The starting design is a nanobody that sits mainly against loops of its target, a bacterial DUF427 domain-containing protein.

Target sequence: MSMRPPAQPPGPGQESVWDYPRPPRLEPFDGTITVELGGTVIASTDRGWRVLETSHPPTYYLPREAFAPGALRDAPGSSWCEWKGQARYYDLVTEARTAPQAAWTYPAPTRGFESIAGAIAVMAGQVDRCTVNGETVEPQPGGFYGGWITSWIVGPFKGVPGSMGW

Starting nanobody: QVQLVESGGGLVQAGGSLRLSCAASRSGVRLNIMGWYRQAPGKQRELVADIMIDGTTFYADSVKGRFTIARDNAKNTAYLQMNSLKPEDTAVYYCNALRPGPDGGELWGQGTQVTVSS

The two are predicted to dock like this:
Amino acid sequence: MSMRPPAQPPGPGQESVWDYPRPPRLEPFDGTITVELGGTVIASTDRGWRVLETSHPPTYYLPREAFAPGALRDAPGSSWCEWKGQARYYDLVTEARTAPQAAWTYPAPTRGFESIAGAIAVMAGQVDRCTVNGETVEPQPGGFYGGWITSWIVGPFKGVPGSMGW
Amino acid sequence: QVQLVESGGGLVQAGGSLRLSCAASRSGVRLNIMGWYRQAPGKQRELVADIMIDGTTFYADSVKGRFTIARDNAKNTAYLQMNSLKPEDTAVYYCNALRPGPDGGELWGQGTQVTVSS
């Protein structure tokens, strides 16, 4: 309650992350998403999904087929999300660069998230560049969650100093 | 499976000091933000301090100048040095950490009691 910062109302065409729900909501996204690593585009799609959660920029999920062959390599480890289930990690791989554990998937997501089964999300701060509708994404601060900041998404965003309670 | 383990709580007289520690149970885990909350009986849990992986800190106004947070990234450990303790600092102190990942990345310790006698 007292840990919630004052949120400014969004302007026309903008979304406030403080209007997003908790628990999170999954929705389809009909825009263009790209991921670049090692000087190449390793993923491109014109449709995917967004996960929306209070205080977080949207996390984008891309269909697995959007990734270039060989770009996804199984990585060790797993984690548990109380809302989405067990996640598995991938390294993102190109000839020039490997980004360890830079991507993840939910192979068997919980009720409400079935549409993203096998879809891939990427930590924007661990790759060269991510875009949404041609706009370069800024990674969510703090490096802990996979939110992608674009010009129509307004914060403040969880991940800055003092934001742990948000 | 990663757990946070707190230590260093106890009973101390007003004006005294305590040092809390919070360590991750496994090596190789990256904890981007570590911090401390506290909860006194009948009150809501409040953020006391946090520290980013790069060392940037935040302190609640009620503890500024008295408490210092630090971290040792090699050991995945955060420390809260609590000086000039007051009876109103009496609470259960919970370690909290945010790690990268799809699970929202939030870890909590079990809590350690700090009691400041007048």

Numbering runs sequentially along each chain and follows no antibody scheme. Every structure and effect on binding here is computed, and none is measured.

The binder's I33, Y37, L47, D50, M52, F58, N96 and L98 gather around the target stretch from K158 to G165, most of them touching M164. Binder N32 and G101 hydrogen-bond to the backbone of a second target loop, G142 to F144. In CDR3, P102 lies against the target's A87, Y89, W104 and Y106, and D103 rests on its C81.

## Candidate 1

What does T56->E do in the binder's CDR2?

It is expected to enhance affinity. Threonine only grazes target P161, whereas glutamate lies against it, probably because the longer side chain reaches the ring. Binder N32 loses its contact with target F144, as does L98 with target M164. This candidate becomes the incumbent, the best design so far, on which further edits are made.

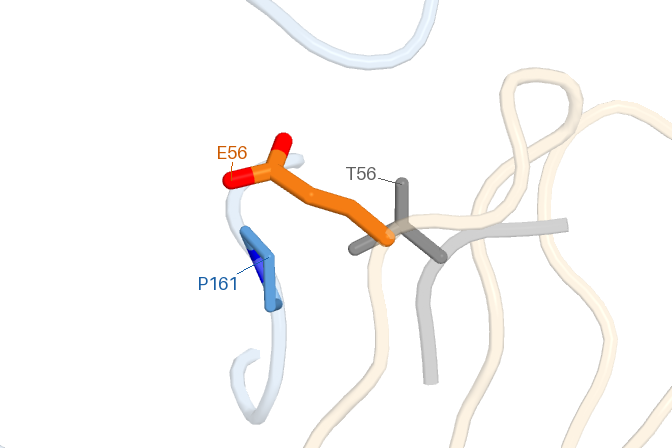
T56->E beside target P161, with the old side chain gray, the new one orange and the target blue. Only one of the repeated predictions is pictured each time, with dashes for its possible hydrogen bonds; the text follows the consensus of the predictions, so the two can differ.

## Candidate 2

How does the binder fare with R30->W, D50->V and E56->R?

It scores far below the incumbent and has no reliable pose. R30 has no steady target contact, but D50 hydrogen-bonds to the backbone of target G162, which a valine side chain cannot do. That loss is a plausible cause, though the charge reversal beside target P161 or the bulky tryptophan may contribute.

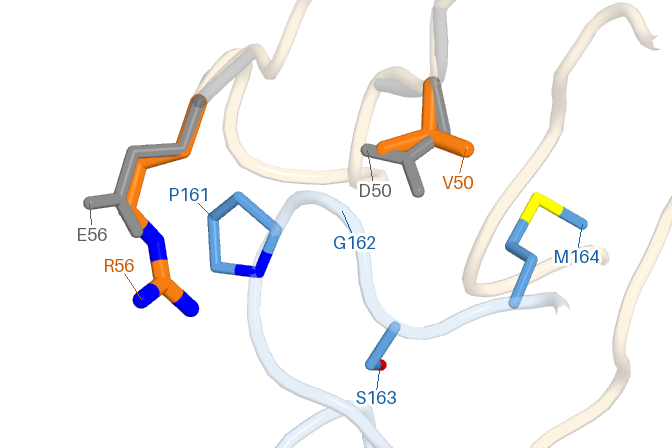
D50->V and E56->R overlaid on the incumbent's pose, near target P161 to M164.

## Candidate 3

What follows from the binder edits N32->D and R99->D?

The pair is superior by the score, and both edits join the incumbent. D32 rests against target G142 and G143 without asparagine's hydrogen bonds, while position 99 still only brushes target F144. Elsewhere, binder E106 gains a salt bridge to target K158, G101 a backbone hydrogen bond to target Y145, and L98 renewed contact with target M164, although I33 and M52 lose some packing. The benefit may be indirect, and neither edit can claim it alone.

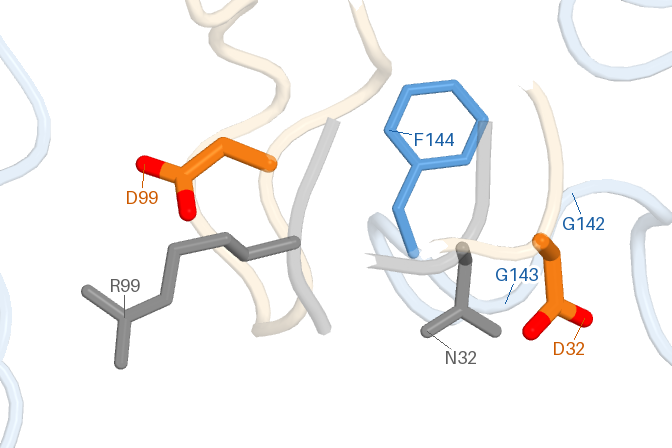
N32->D and R99->D with target G142, G143 and F144.

## Candidate 4

Where do D32->Y, E56->T and L98->V leave the binder?

It is expected to be a much weaker binder, and cannot be placed with confidence. Tyrosine adds bulk where D32 meets target G142 and G143, threonine undoes the earlier edit by target P161, and valine shortens a side chain touching target F144 and M164. Any of these could contribute.

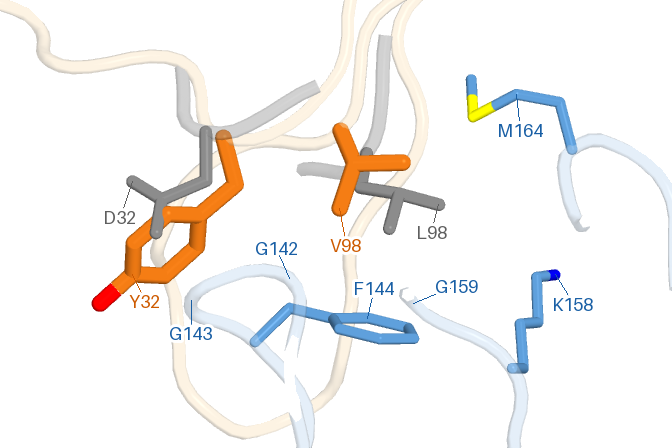
L98->V and D32->Y on the incumbent's pose, with target G142, G143, F144 and M164.

## Candidate 5

Does A97->S in the binder's CDR3 make a difference?

It scores about level with the incumbent, which keeps its alanine. Either residue only skims target M164, so the added hydroxyl seems to have little to gain or disturb.

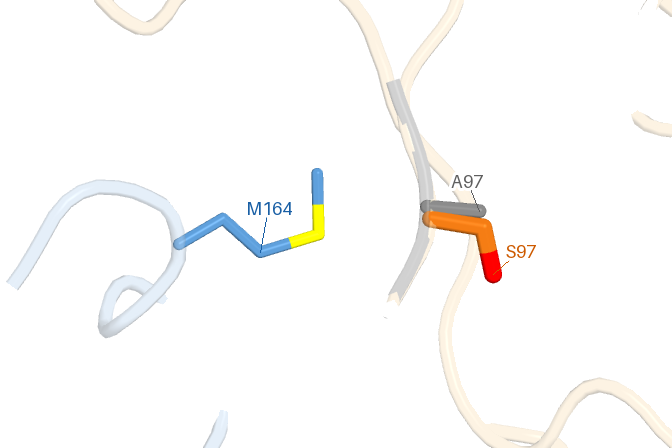
A97->S near target M164.

## Candidate 6

What is the effect of I33->A in the binder's CDR1?

The edit is expected to reduce affinity greatly. I33 lies against target M164, and with alanine no dependable pose emerges. A lone methyl group probably leaves a gap in the hydrophobic surface around the methionine.

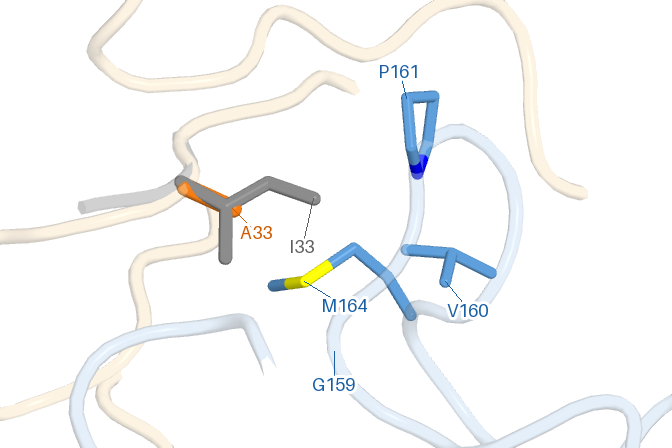
I33->A on the incumbent's pose, near target G159 to P161 and M164.

## Candidate 7

What happens when the binder takes two aromatics, D50->F and E56->Y?

The result is far inferior by the score, and its placement is uncertain. Both original residues touch target P161, and D50 also meets target M164 and bonds to the G162 backbone. Phenylalanine cannot make that bond and may crowd the loop, although the tyrosine's share is unknown.

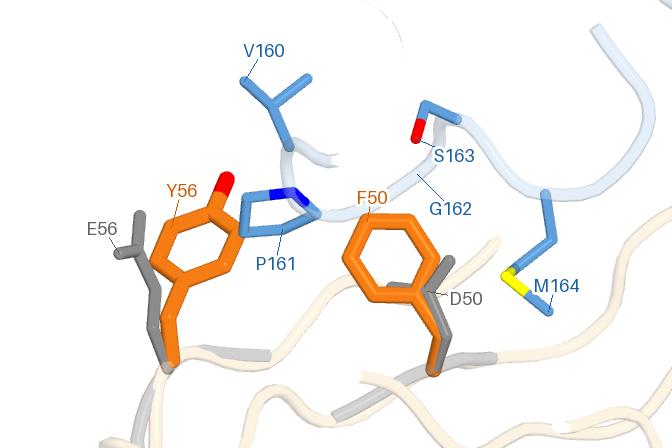
D50->F and E56->Y on the incumbent's pose, along target V160 to M164.

## Candidate 8

How does binder L31->R compare with the incumbent?

It scores far below. Leucine has no steady target contact and arginine hardly reaches target F144, yet the pose shifts. The binder loses the hydrogen bonds from G101 to target Y145 and from E106 to target G165, plus D50's contact with target P161. New contacts, V29 with target Q101 and I33 with target F144, apparently do not compensate. L31 may help shape CDR1.

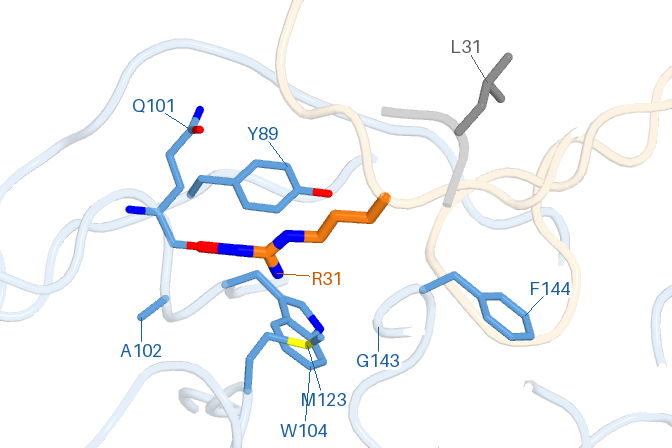
L31->R with the old binder laid onto the new pose, near target Y89, Q101, W104 and F144.

## Candidate 9

What comes of L98->I with G101->Q in the binder's CDR3?

Together they are expected to reduce affinity sharply, and no convincing pose remains. Isoleucine branches closer to the backbone than leucine and may fit target F144 and M164 less well. Replacing flexible glycine could also strain the backbone that bonds to target Y145.

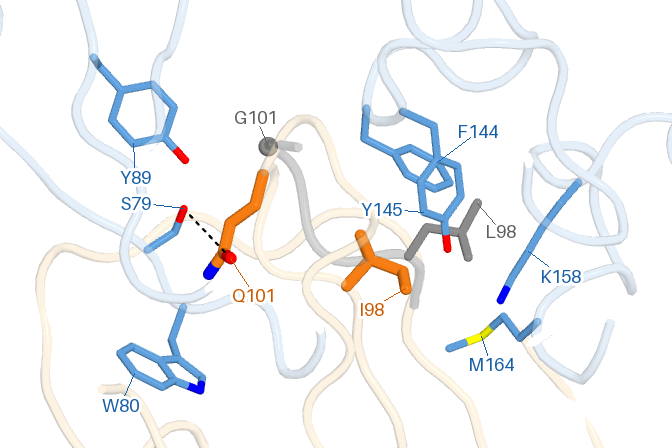
G101->Q and L98->I with target F144, Y145 and M164.

## Candidate 10

What does D99->T do to the binder?

A much weaker binder is expected, with no trustworthy pose. D99 merely brushes target F144, so its contacts do not explain the result. An effect on the shape of CDR3 is possible.

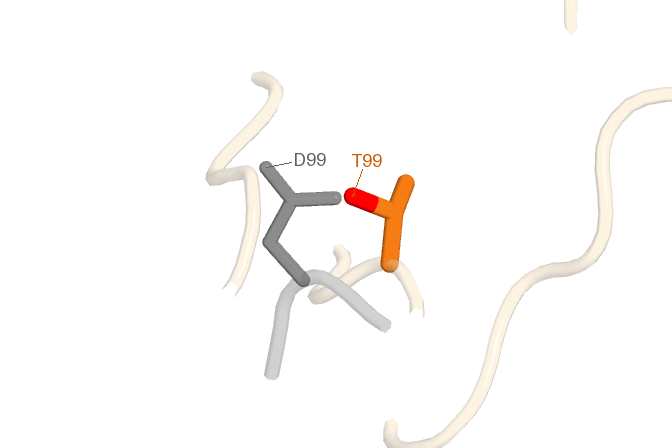
D99->T, with no target residue close enough to draw.

## Candidate 11

How does binder L98->V perform on its own?

It is far inferior by the score. Leucine spans target F144 and M164, whereas the valine design has no settled position, suggesting that the shorter side chain cannot reach both. This edit alone could account for the outcome of candidate 4.

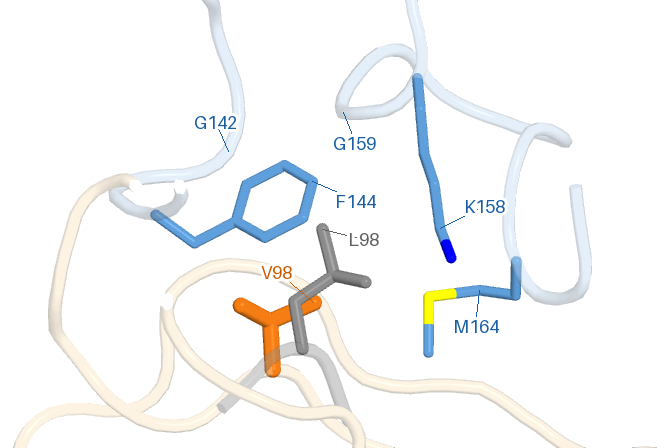
L98->V on the incumbent's pose, with target F144, K158 and M164.

## Candidate 12

What if the binder combines F58->G, L98->S and D103->Y?

The combination scores far below the incumbent and gives no reliable complex. Glycine removes the ring covering target P161 and G162, serine puts a small polar group in leucine's hydrophobic site, and tyrosine enlarges the residue that meets target C81. Their effects cannot be separated.

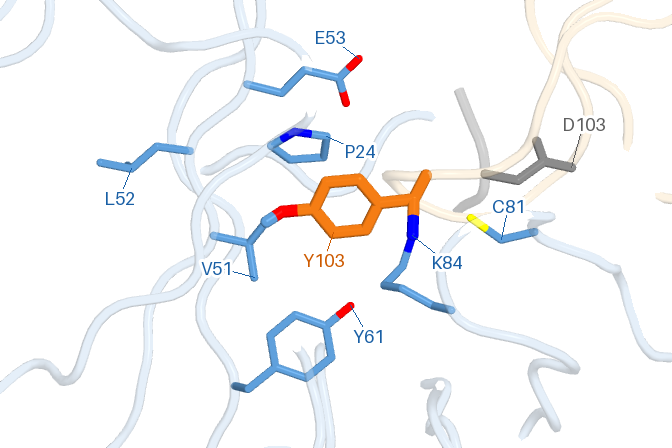
D103->Y with target residues including E53, Y61, C81 and K84.

## Candidate 13

What results from pairing binder L98->V with E106->D?

Affinity is expected to fall steeply, and the pose is again uncertain. E106 pairs with target K158 and bonds to the target's G165 backbone, which a shorter aspartate might not reach. Since L98->V is already so costly, this says little about E106->D itself.

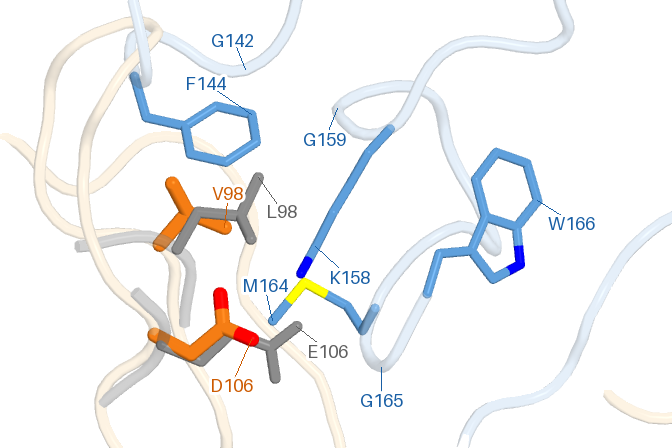
L98->V and E106->D on the incumbent's pose, with target F144, K158, M164 and G165.

## Candidate 14

How does the binder respond to F58->A and L98->G?

It is expected to bind far more weakly, and lacks a dependable placement. The edits strip away the side chains touching target P161, G162, F144 and M164, probably leaving too little hydrophobic contact.

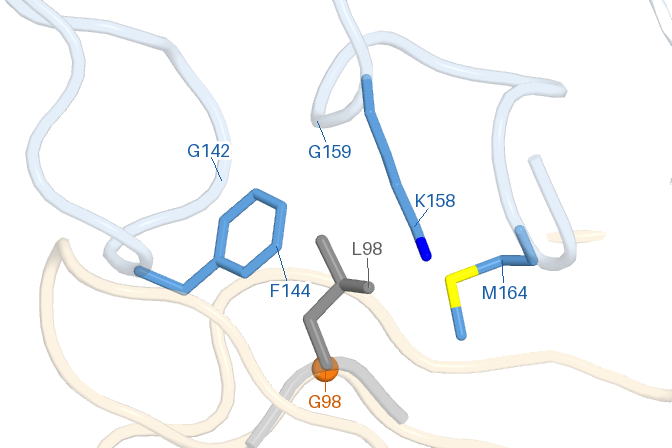
L98->G on the incumbent's pose, near target F144 and M164.

## Candidate 15

What about F58->N and L98->I at the same binder positions?

This pair scores far below the incumbent, with no clear pose. Asparagine offers target P161 a polar amide in place of an aromatic face, and isoleucine changes the shape presented to target F144 and M164. Neither edit appears alone, so either may be responsible.

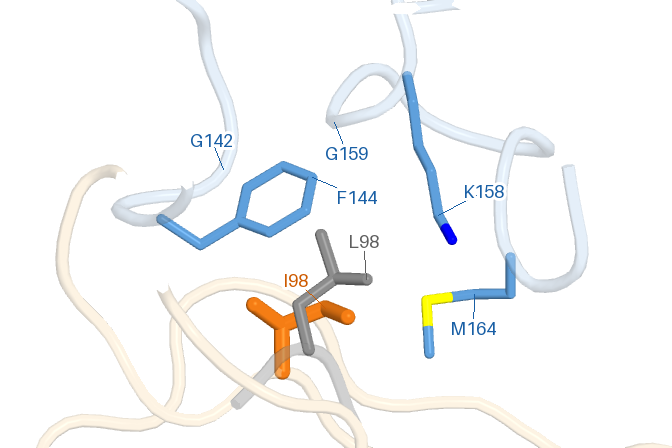
L98->I on the incumbent's pose, near target F144 and M164.

## Candidate 16

What do T57->D, N96->L and G104->D do to the binder?

They are expected to enhance affinity, and all three enter the incumbent. Where glycine made only glancing contact, D104 forms salt bridges with target R22 and K158, hydrogen-bonds to H56, and rests against H56 and Y145. Those partners plausibly outweigh the like charge of nearby target E53.

L96 keeps asparagine's contact with target M164 using a more hydrophobic side chain, and position 57 still only grazes target P161. Binder Y37 loses its hydrogen bond to target G165. The contacts point toward D104, but no candidate isolates it.

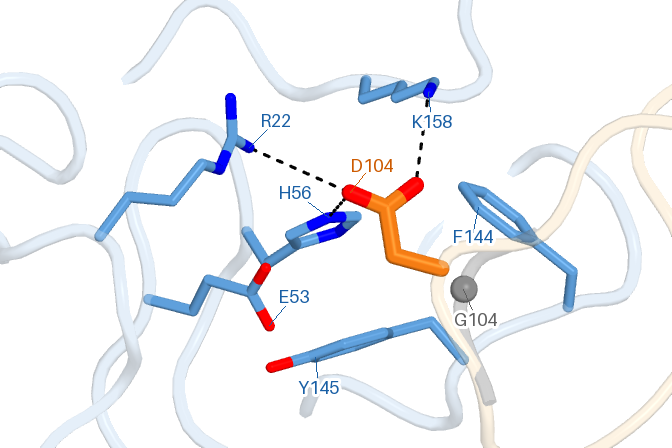
G104->D among target R22, E53, H56, Y145 and K158.

## Candidate 17

How do the binder edits L96->Y and L98->A turn out?

They are far inferior by the score and leave no credible pose, so the incumbent stands. Both leucines touch target M164, and L98 also meets target F144. Tyrosine may overfill one site while alanine underfills the other.

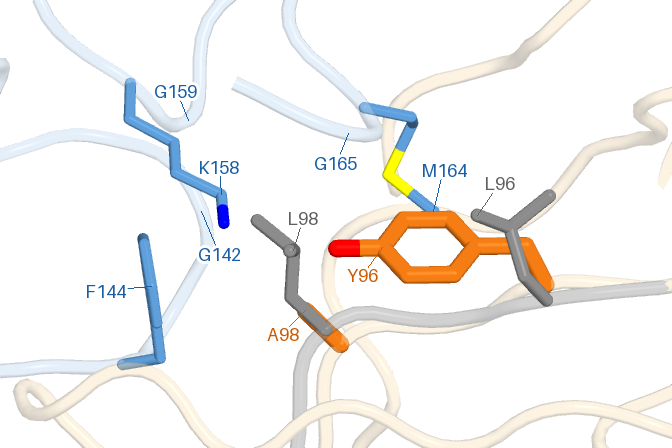
L98->A and L96->Y on the incumbent's pose, with target F144, M164 and G165.

## What the predictions favor

The best design is candidate 16, which scores far above the start and has a confidently predicted interface. It carries N32->D, T56->E, T57->D, N96->L, R99->D and G104->D.

Final sequence: QVQLVESGGGLVQAGGSLRLSCAASRSGVRLDIMGWYRQAPGKQRELVADIMIDGEDFYADSVKGRFTIARDNAKNTAYLQMNSLKPEDTAVYYCLALDPGPDDGELWGQGTQVTVSS

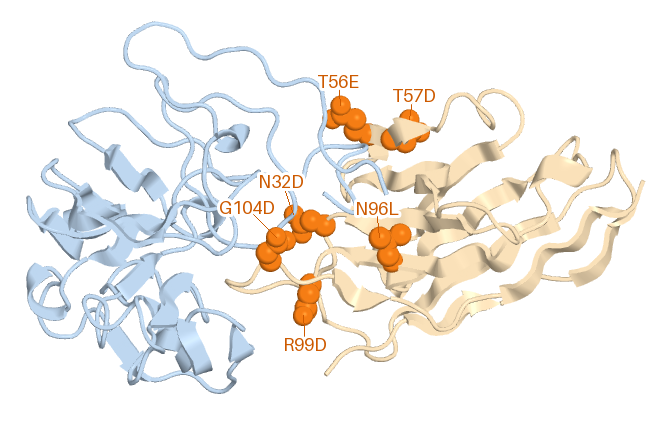
The final complex, with the target pale blue, the binder pale orange and side chains that differ from the start as orange spheres.

The predictions favor a close hydrophobic fit around target M164, built from binder I33, Y37, L96 and L98, with L98 also reaching target F144. Single edits support I33 and L98 most directly. Around target P161 and G162, the favored binder has an aromatic F58, a long E56 and a D50 that bonds to the backbone, although the evidence for F58 and D50 comes from combined edits.

In CDR3, the predictions favor acidic side chains facing the target's basic residues: D104 toward R22 and K158, and E106 toward K158. The same loop keeps G101 for its backbone bond to target Y145, P102 against target Y89 and W104, and D103 hydrogen-bonded to target S79 and Y106.

The edits to avoid are those that shrink binder I33 or L98 and, less certainly, those that remove the F58 ring or put bulky aromatics at 32, 50 or 96. L31->R and D99->T are also strongly disfavored, so a position with little target contact is not necessarily free to change.